Student: The target is the glycine cleavage system transcriptional repressor from Enterobacterales.

Target sequence: MPIPDKHFLVLTALGTDRPGIVDTITQLVSQCGCNIEDSRLAMFGQEFTFIMLLSGGWNAIAQLEALLPIKSAELDLLTVMKRTKMGAPVSYPSTITAKVDIEDAPGIVERFTNLFSQHHFNLAELVSKTHPSEDGTPARLEIQITAHNPLDDHGLVIHEKFNQLCTELNAQGTISIVNSLMMKQ

Starting minibinder: MTKRQRALAEARKIIDEKLEEFRKLFDEAEDGDPYLVEFEVTLTPNGGSEDDFDLSIGFRLRRLPRR

Modelled complex:
């Protein structure tokens, strides 16, 4: 019987940033015969984070699972691995992109995530960044949200609710919804 | 209704009308291929007023080859 196609692994690495560490990790991944399907790297404080979705044959993934803990100890990294599956084909009728610029305060991000959650949108990505105060101006918070709605409701109600929330919070915001429909005879 | 609420209601009407136009076009299409219709609605407030905003609607039609 043929071997099943691809196996998938999510890998998260956390550690103090230093030259060559990302190259070393990606080199190990390549040496095991794994492919990087998706990745994100960001600095948070003095630490970097590097998250990857990897694919490969069963043996390639197993080899990486065996070798990564050893390499992590050598590099003084905290790593977490989890076997996973490629997600089901995307069948979201709506994709939302929202951008917010607002005076920073506790609870702002929660207000916006709650809005989308209450309307059954699944958050796909959330990025926020605080810009420190300069020259007497208050600190600013930028938020970018990407969300998906599996329901076929066109999503226009969320435009009004998003704008109402921005007005309540004195925020500057933009919301865009892309809907996709398949048509055939 | 606020001006924004009215504009969003009109946007929904425009979307529904355009989708019906596309549906009729595809019912008459000679090739029988499926089509992907995408529409995008973007709302940008221009200030602190609920009535000061930009609203845009876009459509994209893309033919998908049959398998």
């Amino acid at each position: 019987m043929p071997i099943p196609d691809k196996h998938f692994l999510v890998l998260t690495a956390l550690g103090t940033d230093r030259p060559g560490i990302v190259d070393t990790i990606t080199q190990l991944v390549s040496q095991c015969g794994c492919n990087i399907e998706d990745s994100r790297l960001a600095m948070f404080g003095q630490e970097f984070t590097f998250i990857m979705l990897l694919s490969g044959g069963w043996n390639a993934i197993a080899q990486l699972e065996a070798l990564l803990p050893i390499k992590s100890a050598e590099l003084d990294l905290l790593t977490v691995m989890k076997r996973t599956k490629m997600g089901a084909p995307v069948s979201y009728p709506s994709t939302i992109t929202a951008k917010v610029d607002i005076e920073d305060a506790p609870g702002i991000v929660e207000r916006f995530t709650n809005l989308f959650s209450q309307h059954h949108f699944n958050l796909a990505e959330l990025v926020s960044k605080t810009h420190p105060s300069e020259d007497g101006t208050p600190a600013r918070l930028e938020i970018q949200i990407t969300a998906h709605n599996p329901l076929d409701d066109h999503g226009l109600v969320i435009h009004e609710k998003f704008n109402q929330l921005c007005t309540e919070l004195n925020a500057q915001g933009t919301i865009s919804i892309v809907n996709s429909l398949m048509m055939k005879q | 209704m606020t001006k924004r609420q009215r504009a969003l209601a009109e946007a929904r009407k425009i979307i529904d009308e355009k989708l019906e136009e596309f549906r009729k076009l595809f019912d008459e299409a000679e090739d029988g291929d499926p089509y992907l219709v995408e529409f995008e609605v973007t709302l940008t407030p221009n200030g602190g007023s609920e009535d000061d905003f930009d609203l845009s609607i876009g459509f994209r039609l893309r033919r998908l080859p049959r398998r």

All structures and binding effects here are computed predictions, not measurements.

Is asparagine in place of the binder's Pro45 a good or bad idea for binding?

Tutor: A good idea: predicted affinity rises greatly, and this becomes the parent sequence. The starting binder has no reliably modelled placement. Asn45, in the binder's first strand, pairs its backbone with target Gly173, hydrogen-bonds to target Asn163 and Thr167, and rests against Cys166. Proline lacks a backbone NH, so replacing it plausibly allows strand pairing while adding polar contacts.

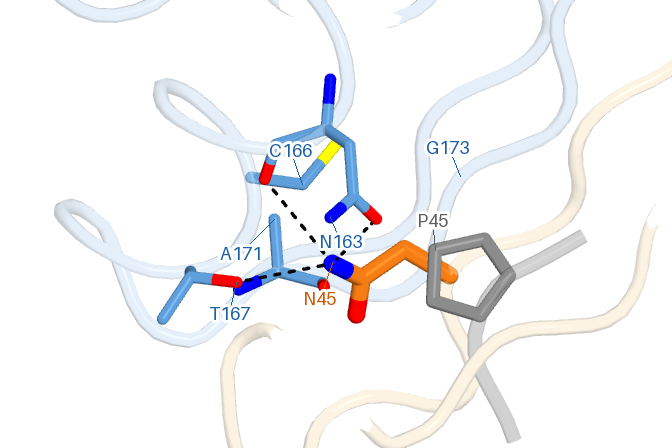
Asparagine (orange) in place of Pro45 (gray), with target Asn163, Cys166, Thr167 and Gly173 in blue. The close-ups each come from a single predicted structure, whose polar contacts are dashed; the discussion ignores those that don't recur across predictions.

Student: Is binding lower or higher with histidine in place of Glu40?

Tutor: Lower, in the prediction, so Glu40 stays. Both side chains lie against target Val178, but histidine loses the hydrogen bond to target Ser176. Contacts also shift elsewhere, so that bond is not necessarily the cause.

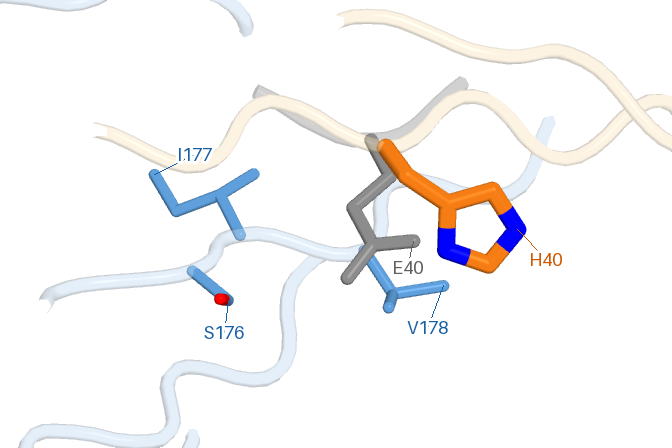
Histidine in place of Glu40, with target Ser176, Ile177 and Val178.

Student: Tell me if valine in place of Leu64 compromises binding.

Tutor: No, predicted binding is intact. This loop position touches target Met182 either way, so a smaller hydrophobic side chain seems sufficient. With no clear gain, the parent sequence stands.

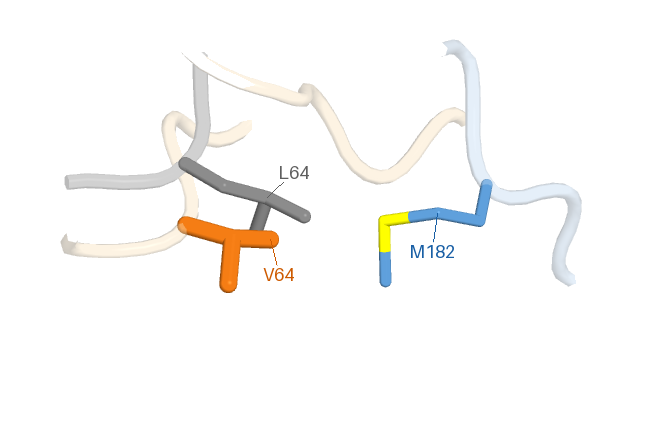
Valine in place of Leu64, with target Met182.

Student: Classify methionine in place of Leu64: enhancing, neutral or detrimental?

Tutor: Neutral for computed affinity, and Leu64 stays. Methionine also meets target Met182, suggesting that this contact accepts several nonpolar shapes.

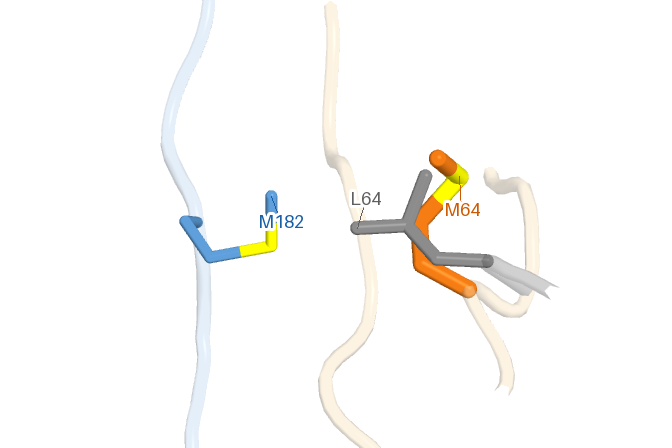
Methionine in place of Leu64, with target Met182.

Student: True or false: with serine in place of Thr44, the variant binds less well than the parent sequence.

Tutor: False; it is predicted to bind about as well. Serine preserves the hydroxyl and the hydrogen bond to target Thr174, so threonine's methyl group appears dispensable. The edit is not kept.

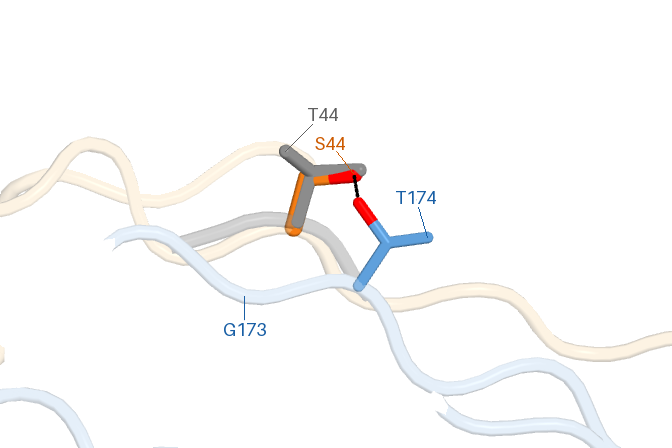
Serine in place of Thr44, with target Gly173 and Thr174.

Student: Would serine in place of Phe39 disrupt binding?

Tutor: No, modelled binding looks undisturbed. The ring's packing against target His154, Asn179 and Leu181 disappears, but backbone pairing with Asn179 survives and may be what matters here. The parent sequence is unchanged.

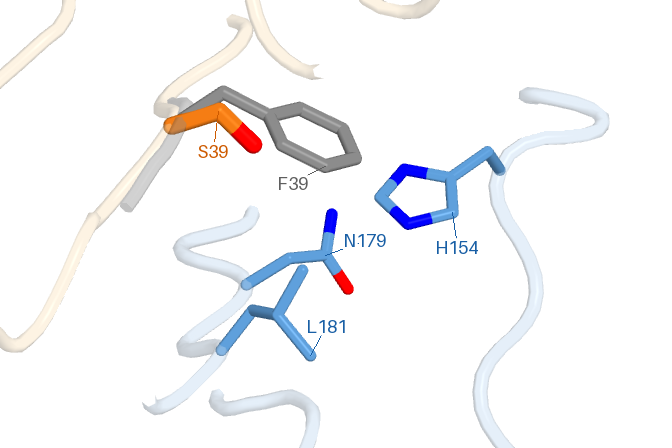
Serine in place of Phe39, with target His154, Asn179 and Leu181.

Student: And alanine in place of Phe39: good idea or bad?

Tutor: Neither, really. Predicted binding holds steady, and the edit is set aside. Alanine likewise gives up the ring contacts and keeps the backbone bond to target Asn179, so neither a ring nor a hydroxyl seems required.

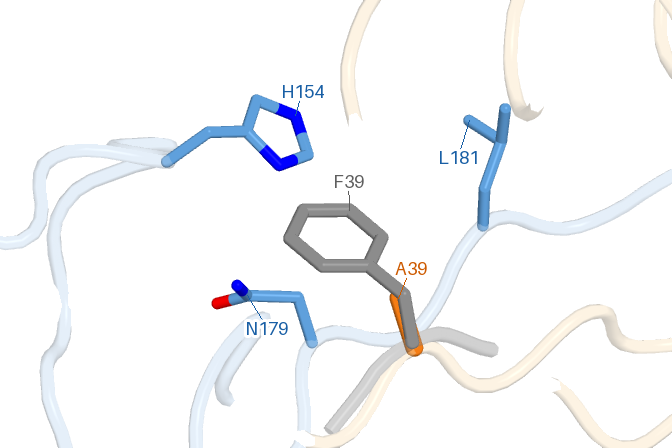
Alanine in place of Phe39, with target His154, Asn179 and Leu181.

Student: Is binding lower or higher with leucine in place of Tyr35 and threonine in place of Phe39?

Tutor: Higher, as predicted, and both edits enter the parent sequence. Leu35 keeps the backbone bond to target Met183 and adds packing against it, while binder Leu36 gains contact with target Met182. Thr39 sheds the ring contacts but still pairs with target Asn179. The added nonpolar contact may help, as may threonine's preference for strands, but neither edit can be credited alone.

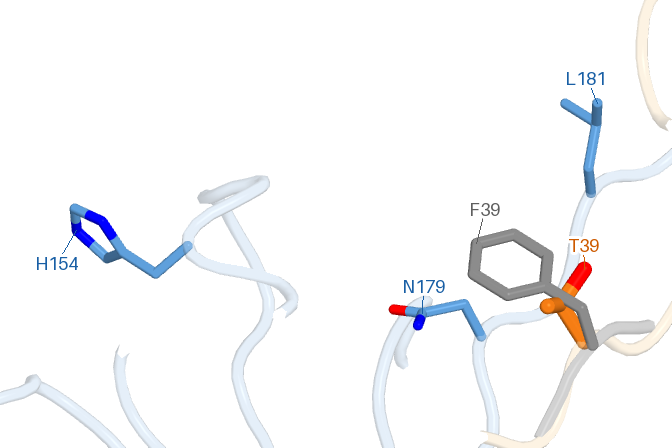
Threonine in place of Phe39, with target His154, Asn179 and Leu181.

Student: Tell me if tryptophan in place of Arg4, with aspartate in place of Glu40, compromises binding.

Tutor: Yes, predicted binding is compromised, and both are dropped. In the binder's helix, Trp4 still touches target Glu160 and Asn163 and reaches Gln164, but loses the salt bridge to Glu160. The shorter Asp40 retains its contacts with target Ser176 and Val178. Either edit could be responsible.

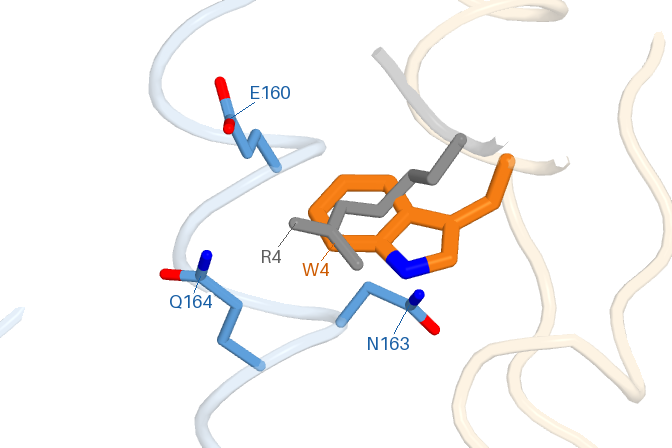
Tryptophan in place of Arg4, with target Glu160, Asn163 and Gln164.

Student: Classify tyrosine in place of both Phe26 and Val37: enhancing, neutral or detrimental?

Tutor: Detrimental to computed affinity, so neither is kept. Tyr26 stays against target Met183 and Lys184 and adds Gln185. Tyr37, like valine, pairs with target Leu181 and touches Met183. Binder Leu35, however, loses its packing against that methionine. Crowding is one possible reason, though the two edits cannot be separated.

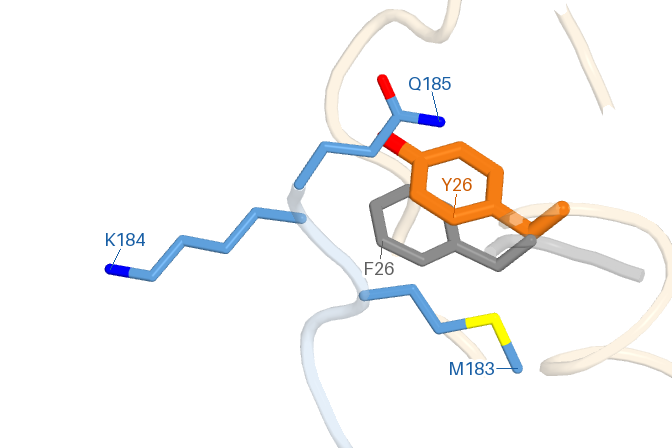
Tyrosine in place of Phe26, with target Met183, Lys184 and Gln185.

Student: True or false: with tryptophan in place of Leu19 and tyrosine in place of Asn45, binding falls below that of the parent sequence.

Tutor: True, it is expected to bind less well, and the parent sequence stands. Leu19 only grazes target Met183, whereas Trp19 lies against both it and Leu181. Tyr45 keeps the backbone pairing with target Gly173 but loses the hydrogen bonds to target Asn163 and Thr167. That loss may outweigh the extra packing, although tryptophan could also be at fault.

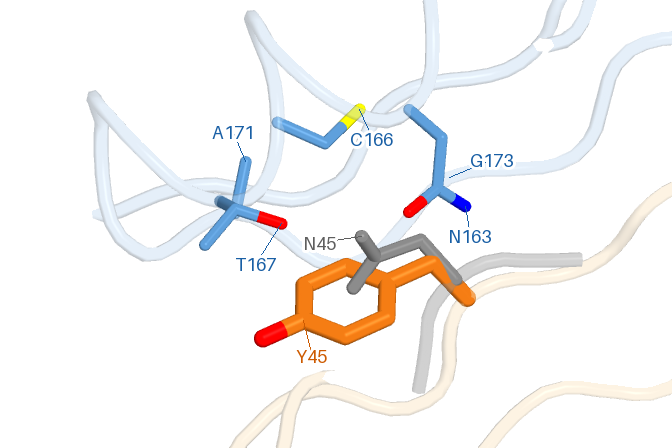
Tyrosine in place of Asn45, with target Asn163, Cys166, Thr167, Ala171 and Gly173.

Student: Would isoleucine in place of Arg4 disrupt binding?

Tutor: No, it enhances predicted binding and joins the parent sequence. Ile4 sits against target Glu160 and Asn163, as arginine does, but without the salt bridge. That bridge therefore seems unnecessary, and its loss is a poor explanation for the Trp4 variant. No new contact accounts for the gain.

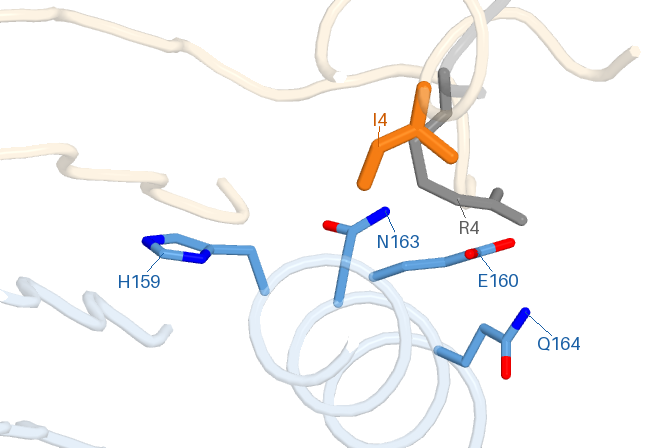
Isoleucine in place of Arg4, with target His159, Glu160, Asn163 and Gln164.

Student: Leucine in place of Glu40: good idea or bad?

Tutor: Neither; modelled binding holds steady, and Glu40 remains. Leucine only brushes target Ile177 and Val178 and loses the bond to Ser176, while binder Leu43 gains packing against target Ile175. Losing that hydrogen bond is thus unlikely to explain the histidine result by itself.

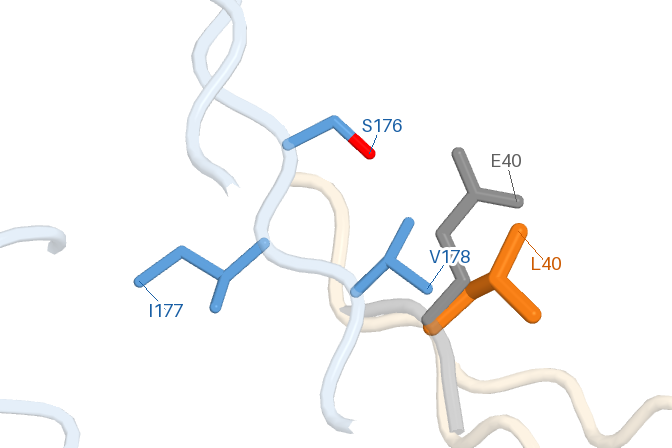
Leucine in place of Glu40, with target Ser176, Ile177 and Val178.

Student: Is binding lower or higher with methionine in place of Leu35?

Tutor: Essentially the same in the prediction, so Leu35 stays. Both pair with the backbone of target Met183 and rest against it, as suits two similarly sized hydrophobic residues.

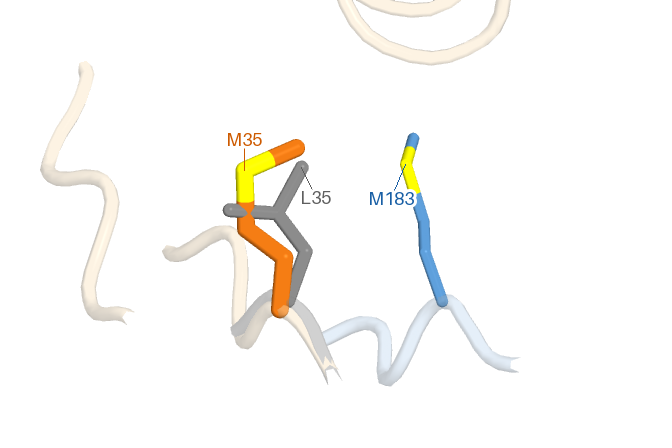
Methionine in place of Leu35, with target Met183.

Student: Tell me if glutamine in place of Phe26, with leucine in place of Asn46, compromises binding.

Tutor: No, predicted binding is intact, though neither edit is adopted. Gln26 still touches target Met183, and trades packing against Lys184 and Gln185 for hydrogen bonds to Met183's backbone and to Gln185, which may compensate. Binder loop position 46 only skims target Gln172 with either side chain.

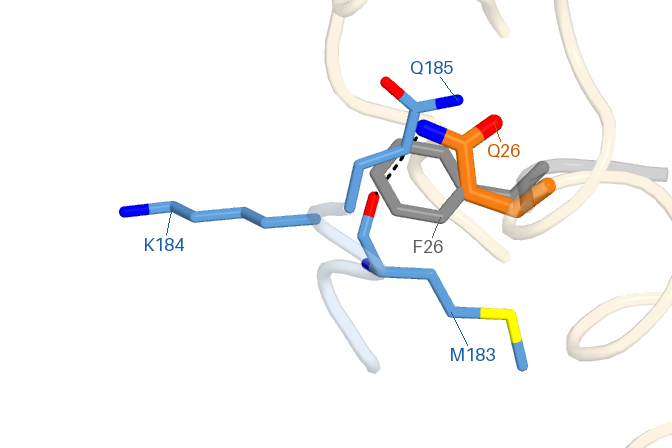
Glutamine in place of Phe26, with target Met183, Lys184 and Gln185.

Student: Which variant is best overall, and what does this target want?

Tutor: The one carrying Ile4, Leu35, Thr39 and Asn45, which has a confidently modelled interface and far better predicted binding than the start.

Its sequence: MTKIQRALAEARKIIDEKLEEFRKLFDEAEDGDPLLVETEVTLTNNGGSEDDFDLSIGFRLRRLPRR

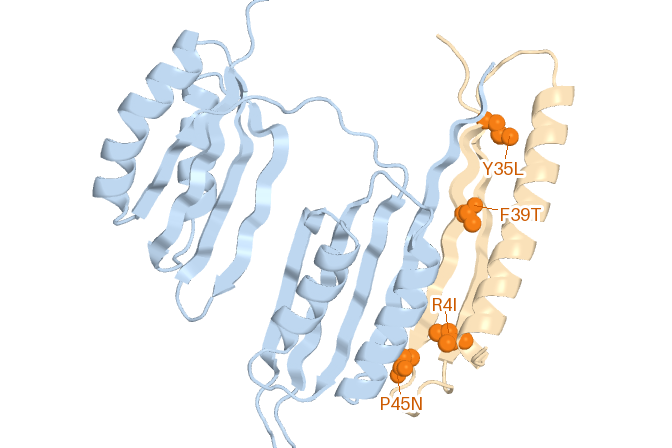
The whole complex, with the target pale blue, the binder pale orange and side chains that differ from the start as orange spheres.

Tutor: The predictions favor a binder strand whose alternating residues, from 35 to 45, pair with the target backbone from Met183 to Gly173. Asparagine at binder position 45 brings the largest gain, combining that pairing with hydrogen bonds to the target's helix. They also favor isoleucine at 4 against that helix, and leucine or methionine at 35 beside target Met183, together with threonine at 39.

Binder position 39 needs no ring, 44 accepts serine or threonine, 64 takes several nonpolar side chains, and 40 takes glutamate or leucine. The predictions disfavor proline at 45 and histidine at 40. They also disfavor Trp4 with Asp40, Tyr26 with Tyr37, and Trp19 with Tyr45, although these are judged only as pairs.